Fitting a nanobody to a thermonuclease family protein

How do you grip a surface that mixes a strand's polar backbone, a helix's greasy side chains and a scatter of charges? Each asks for a different kind of partner, and all occur at one site on our target, a thermonuclease family protein from Enterobacteriaceae.

The target sequence: MLTAAATEIRIRLAGIDEPENGQPFGPRARQFLASRVAGRMVDILGDTRDRYGRVLGTLWADGRDINAELVCGGMAWAFRVRSEAQNPAYLQCENAAREQKKGLWRKPLRPDV

The starting nanobody: QVQLVESGGGLVQAGGSLRLSCAASGYTDLIIIIGWFRQAPGKEREGVAAMNYRVGSTLYADSVKGRFTISRDKGKNTVYLQMDSLKPEDTATYYCAALLQLSVSEVSLHWGQGTQVTVSS

Predicted complex (target, then binder):
């Protein structure tokens, strides 16, 4: 009866990761992803599961790689093994987002100034 | 955990109307997209309508544009599908689905149990 319990499918977004500095994930990041997929049919590409049962997948909408857009918008970082980014296109997105201070690359405004 | 419960299905004559409801409960502030899919016998499940849960923008499949309207009750975490000018080819099991973002790198897809809509000629 696992199929009756399969009303939830967990997806690990391939090629991206949380920022190393542990910056908090919150409603702004959710609004960003919603805006990139809203009004579109979204496909999940990937048939591999990780050791925790999550589908390792890429979100696609209108021929756009949404995983890449998260990195390009500064809402995620490129996935790394031994400090080496594994997807060169996502690394380019991350570098551009850092230079443009997008998303999580912006410094928080300090209320004492 | 999010739970989705559909209601409002039934038998209706062609040209008639139905309104489906999807009540969402649990960690509903994690939802980014909610919408409706349908599956007719012998066919694959297809998207019908979707709503950006954060800002309210909507999308429709071409086959239902102008006839179906997705809407939300802001006070109840309930999403509706108003189905007008129904045709026999709209006969299907209709499913509510929600996409949640759990973290930067993790999303989850949740399905309801479905509600049957039958449109007779």
């Amino acid at each position: 009866m696992l199929t009756a319990a399969a009303t939830e499918i967990r997806i690990r977004l391939a090629g991206i990761d949380e920022p190393e500095n542990g910056q908090p994930f919150g409603p702004r990041a959710r609004q960003f992803l919603a805006s990139r997929v809203a009004g579109r049919m979204v496909d999940i590409l990937g048939d591999t599961r990780d050791r925790y049962g999550r589908v390792l997948g890429t979100l696609w909408a209108d021929g756009r790689d949404i995983n890449a857009e998260l990195v390009c918008g500064g809402m995620a970082w490129a996935f790394r093994v031994r400090s080496e980014a594994q997807n060169p296109a996502y690394l380019q997105c991350e570098n551009a987002a850092r230079e443009q201070k997008k998303g999580l690359w912006r410094k928080p405004l300090r209320p004492d100034v | 955990q999010v739970q989705l419960v559909e209601s409002g299905g039934g038998l209706v004559q062609a040209g008639g109307s139905l309104r489906l409801s999807c009540a969402a409960s649990g960690y509903t502030d994690l939802i980014i997209i909610i919408g409706w899919f349908r599956q007719a016998p012998g066919k694959e499940r297809e998207g019908v309508a979707a709503m950006n849960y954060r800002v309210g923008s909507t999308l429709y499949a071409d086959s239902v544009k102008g006839r179906f309207t997705i809407s939300r009750d802001k006070g109840k975490n309930t999403v509706y599908l108003q189905m007008d000018s129904l045709k026999p080819e709209d006969t299907a099991t209709y499913y509510c689905a929600a996409l949640l973002q759990l973290s930067v790198s993790e999303v989850s897809l949740h399905w309801g149990q479905g509600t049957q809509v039958t449109v007779s000629s």

Every structure and binding outcome here was predicted by a computer model, and none was measured. Residues are numbered sequentially along each chain, without antibody conventions. Each round made swaps in the best design so far, which I'll call the reference.

Round one changed the nanobody's Leu30 to Asp, Ser103 to Asn and Ser108 to Gly, and the design ranked higher. In CDR1, Leu30 had only grazed target Arg30, whereas aspartate formed a salt bridge with it. In CDR3, Asn103 stayed peripheral and Gly108 gave up packing against target Arg10. The charge pair may have helped, but no swap was tested alone. All three entered the reference.

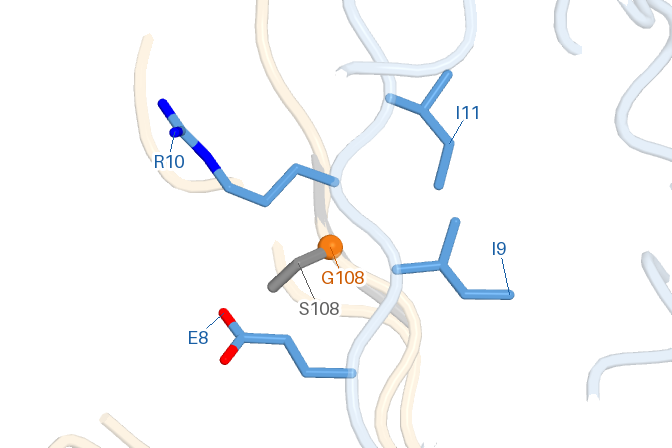
Ser108 to Gly beside target Ile9, Arg10 and Ile11, with the old residue gray, the new one orange and the target blue. Only one of the repeated predictions is pictured each time, with dashes for its possible hydrogen bonds; the description keeps to bonds found in a majority of the models.

Round two tried Ile32 to Phe, Glu106 to Tyr and Leu109 to Gly. Computed binding went down sharply. The nanobody sat differently, without Glu106's salt bridges to target Arg10 and Arg54 or Leu109's backbone hydrogen bond to target Ile9, and Phe32 missed target Leu33. Tyr106 found hydrogen bonds to target Ile11 and Glu18, apparently too little compensation.

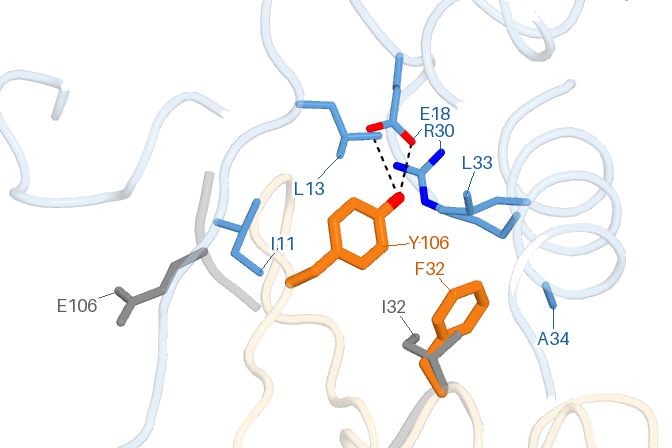
Glu106 to Tyr and Ile32 to Phe near target Ile11, Glu18 and Arg30, with the old binder laid onto the new pose.

With Leu99 to Pro, Gln101 to Tyr and Leu102 to Val, round three ranked far lower. The model could not place this variant reliably. Gln101 had lain against target Phe25 and Leu33, while the leucines made little contact. Tyrosine may have been too bulky, or proline may have distorted CDR3.

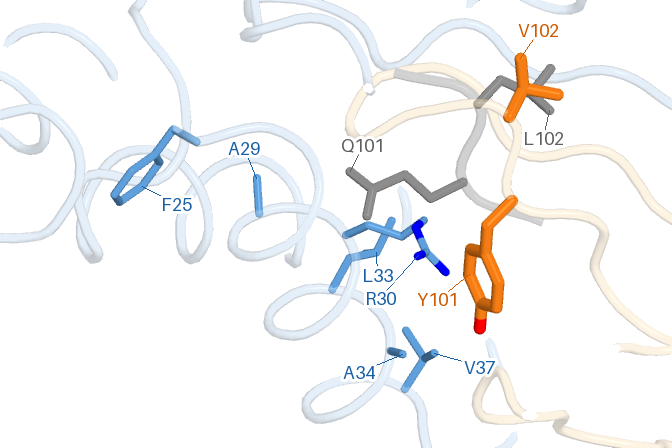
Gln101 to Tyr and Leu102 to Val near target Phe25, Arg30 and Leu33.

Round four, in CDR2, swapped Arg54 to Lys and Leu59 to Arg, and the modelled interaction got much weaker. The nanobody's Arg54 had rested on target Arg30, Gln31 and Ala34, but lysine held no lasting contact. Its Leu59 had touched target Arg40 and Met41, and arginine there put a positive charge beside Arg40, which suggests repulsion.

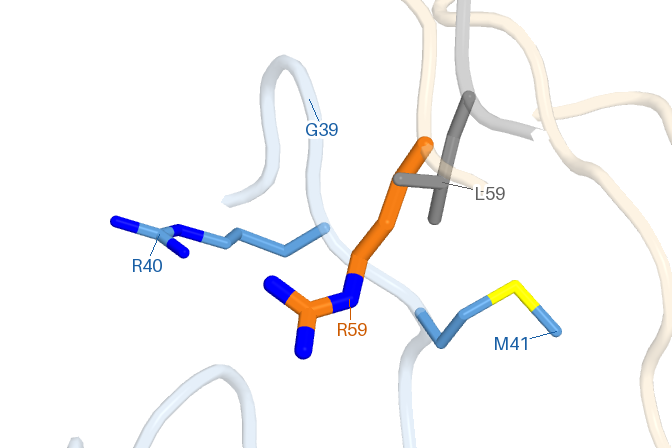
Leu59 to Arg beside target Gly39, Arg40 and Met41.

Ile32 to Tyr and Val104 to Lys, in round five, were predicted to diminish binding greatly. No dependable pose emerged. Ile32 had covered the target helix at Arg30, Leu33 and Ala34, and Val104 had nestled among target Glu18, Pro19, Phe25 and Ala76. Both spots may prefer compact hydrocarbon to a ring or a charge.

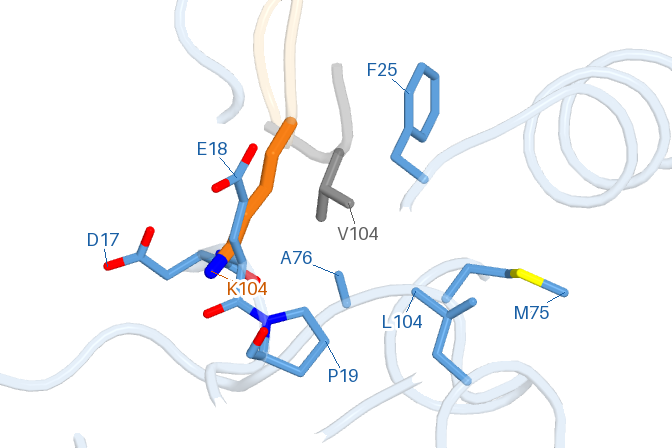
Val104 to Lys near target Glu18, Phe25 and Ala76, with the variant laid onto the earlier pose.

Round six combined Arg54 to His, Leu102 to Ile and Val104 to Leu, and was far inferior by the score. Its placement was uncertain, leaving no new contacts to explain the drop. The nanobody's Arg54 and Val104 had both been packed against the target, so they are likelier suspects than the peripheral Leu102.

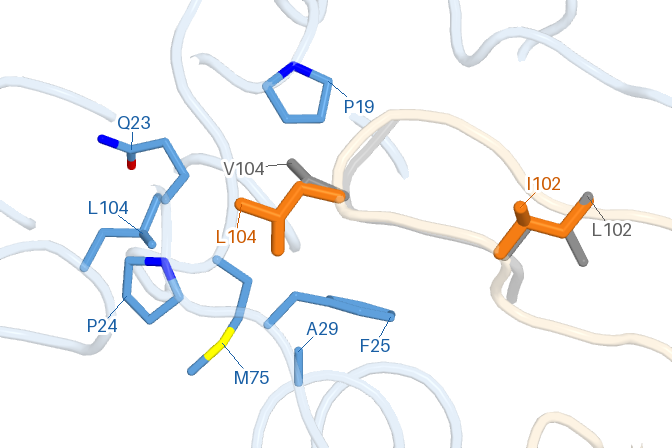
Val104 to Leu and Leu102 to Ile near target Pro19, Phe25 and Met75.

Val104 to Leu returned in round seven, alongside Leu109 to Val, and the pair ranked lower. The nanobody's new Leu104 kept target Phe25 and reached the target's own Leu104, but left Glu18, Pro19 and Ala76. Neighbouring Ser105 came off target Arg12. Since Val109 preserved the backbone bond to target Ile9, I suspect the longer side chain at 104.

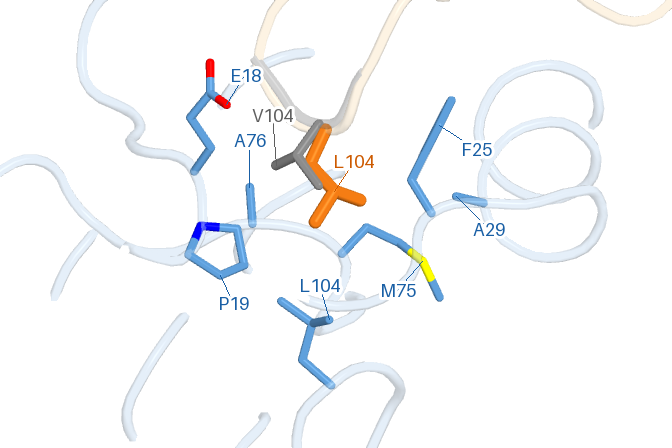
Val104 to Leu among target Pro19, Phe25, Ala76 and Leu104.

In round eight, Leu99 to Val and Leu109 to His sent computed binding down. Position 99 lost a faint touch on target Ile44, and contacts shifted in CDR1 and CDR2. His109 still made the backbone bond to target Ile9, so keeping that bond was not enough. A polar ring may suit this hydrophobic neighbourhood less than leucine.

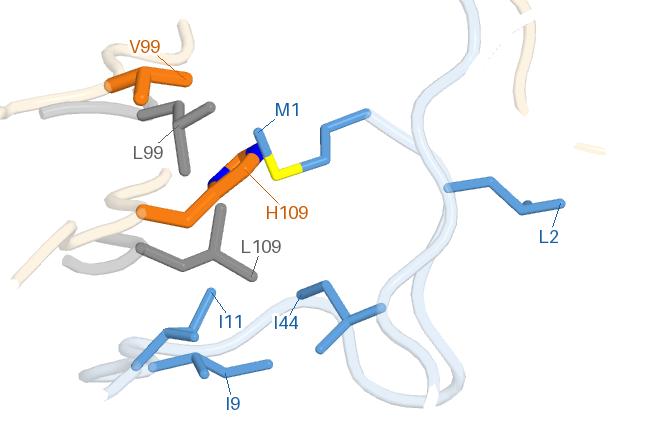
Leu109 to His and Leu99 to Val near target Ile9, Ile11 and Ile44.

Round nine paired Val104 to Phe with Glu106 to Gln, and the modelled interaction weakened greatly. There was no trustworthy pose, but glutamine lacks the charge that had paired Glu106 with target Arg10 and Arg54, and phenylalanine probably crowded valine's niche. Either could have been responsible.

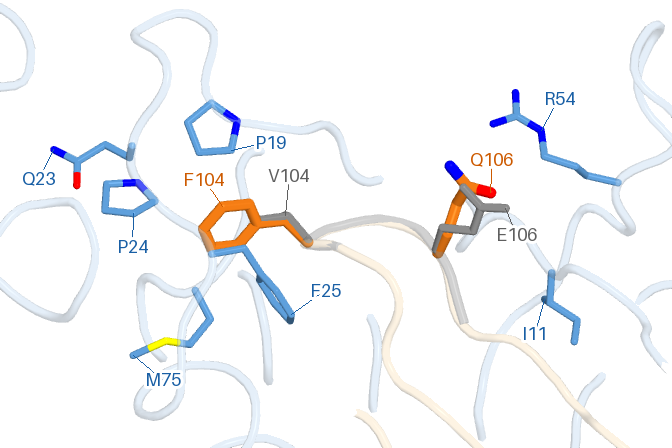
Val104 to Phe and Glu106 to Gln near target Pro19, Phe25 and Arg54.

Round ten brought Val107 to Trp and Gly108 to Glu, and ranked far lower. The model settled on no clear arrangement. Val107 had bonded backbone to backbone with target Ile11 while tucking against target Ile11, Leu13 and Leu59. Valine suits a strand well, and a large indole may have forced that pairing apart.

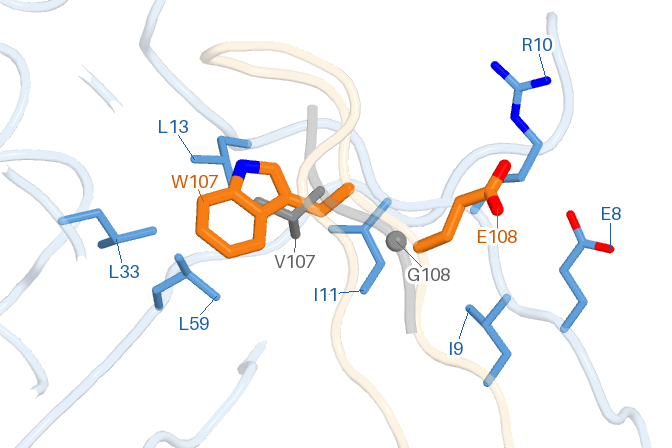
Val107 to Trp and Gly108 to Glu near target Arg10, Ile11, Leu13 and Leu59.

For round eleven the swaps were Ile32 to Met, Gln101 to Glu and Glu106 to Phe. Computed binding fell steeply, again without a reliable pose. Glu106's salt bridges were no longer possible, and a charge now occupied the position that had touched target Phe25 and Leu33. Both look costly, though their shares are unknown.

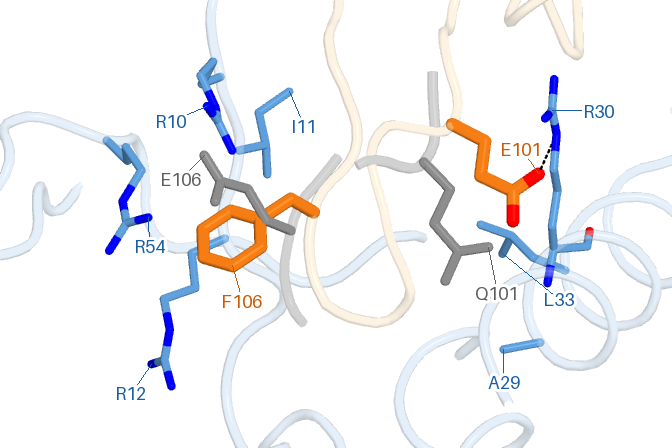
Glu106 to Phe and Gln101 to Glu near target Arg10, Leu33 and Arg54.

Round twelve made Leu100 to Ala and Ser105 to Thr, which together were predicted to boost binding. Position 100 had no persistent target contact before or after. Thr105 kept serine's backbone bond to target Leu13 and its packing against Arg12 and Ile16, and also reached target Asp17. Threonine adds a methyl group and favors an extended backbone, plausibly useful beside a strand. Both swaps joined the reference.

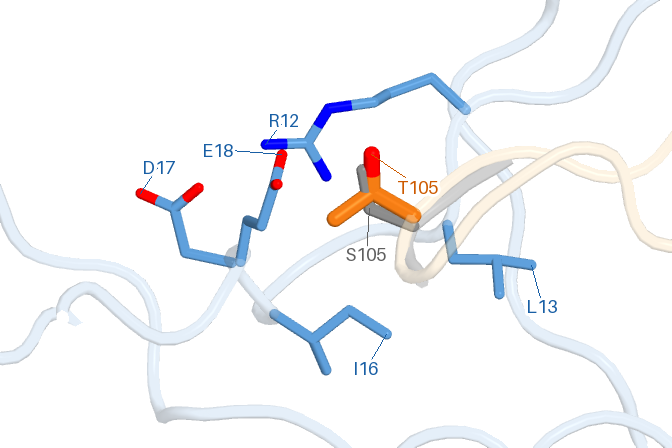
Ser105 to Thr beside target Arg12, Leu13, Ile16 and Asp17.

Round thirteen, Ile32 to Tyr with Leu102 to Gln, was much inferior by the score. The pose shifted, and Tyr32 lay on target Val42, away from the helix that isoleucine had covered. The nanobody's Ile33 and Asn52 lost their holds on target Val37 and Ala34, while Gln102 remained marginal. The ring seems to have fitted poorly against the helix.

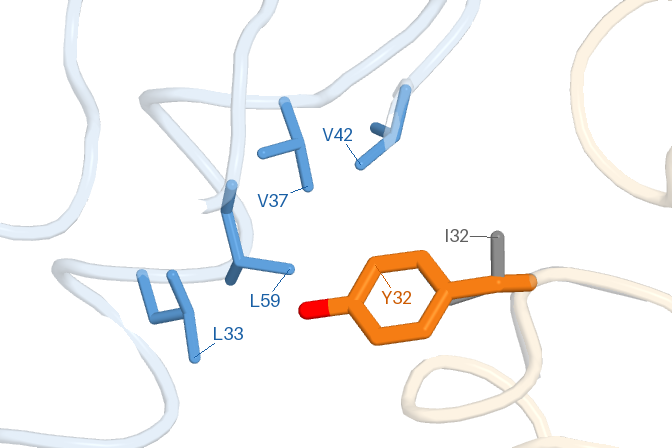
Ile32 to Tyr near target Leu33, Val37 and Val42, with the old binder laid onto the new pose.

Val55 to Arg, Leu99 to Arg and His110 to Asp followed in round fourteen, and the design ranked far lower. Its position on the target was unresolved. Val55 had touched target Ala38, and His110 target Glu8. Aspartate could have repelled that glutamate, and the arginines put charge where hydrocarbon had been.

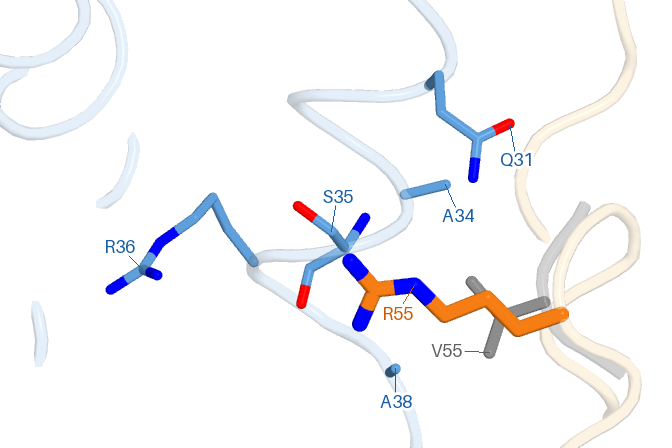
Val55 to Arg near target Gln31, Ala34 and Ala38, with the variant laid onto the earlier pose.

Round fifteen tried Asp30 to Gly and Arg54 to Lys, and computed binding was essentially unchanged, so the reference stood. The salt bridge to target Arg30 vanished, but the nanobody's Tyr27 and Asp29 hydrogen-bonded to that arginine, perhaps compensating. Lys54 still touched target Ala34. Its being tolerated here points toward Leu59 to Arg as the trouble in round four.

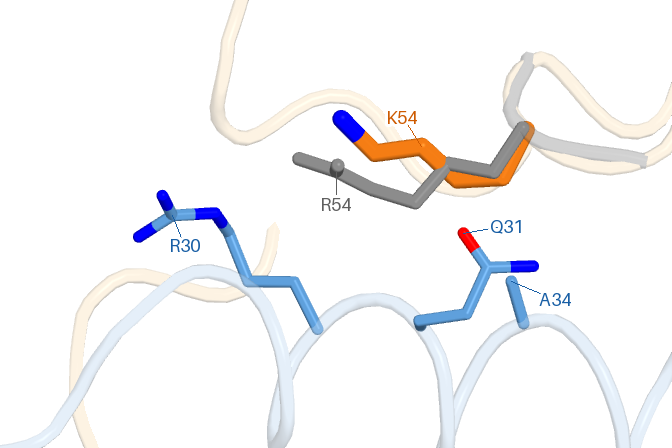
Arg54 to Lys beside target Arg30, Gln31 and Ala34.

Round sixteen swapped Gln101 to Met and Asn103 to Arg, and the modelled interaction got stronger. Met101 left target Phe25 but lay against Ala29, Arg30, Leu33 and Leu70, retaining the backbone hydrogen bond to Arg30. A flexible, nonpolar chain probably suits that largely greasy patch. Asn103 had merely brushed target Phe25, whereas arginine formed a salt bridge with target Glu18. Either swap could have contributed, and both were kept.

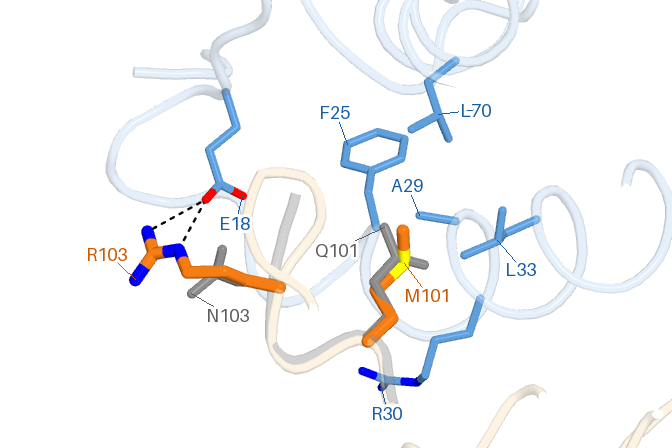
Gln101 to Met and Asn103 to Arg near target Glu18, Ala29, Leu33 and Leu70.

That gave the best design overall, carrying Asp30, Ala100, Met101, Arg103, Thr105 and Gly108. It ranked far higher than the start, with a confidently predicted interface.

Its sequence: QVQLVESGGGLVQAGGSLRLSCAASGYTDDIIIIGWFRQAPGKEREGVAAMNYRVGSTLYADSVKGRFTISRDKGKNTVYLQMDSLKPEDTATYYCAALAMLRVTEVGLHWGQGTQVTVSS

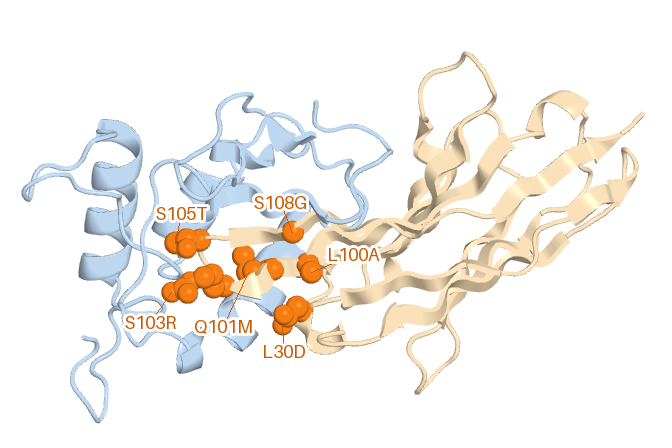
The whole final complex, target pale blue and nanobody pale orange, with side chains that differ from the start as orange spheres.

So what does this target want? The predictions favor a CDR3 that runs along its strand, with nanobody Thr105, Val107, Leu109 and the adjoining Trp111 bonding backbone to backbone with target Leu13, Ile11, Ile9 and Thr7. They favor opposite charges alongside, with Glu106 facing target Arg10 and Arg54, and Arg103 facing target Glu18, whereas Asp30's salt bridge appeared replaceable. For packing, they favor modest nonpolar side chains on the nanobody: Ile32 and Met101 against the helix, and valines at 104 and 107.

They argue against aromatic bulk at nanobody positions 32 and 107, enlarging 104, neutralizing 106, and placing a positive charge at 59 beside target Arg40. Because the swaps always came in groups, each of these preferences remains an inference.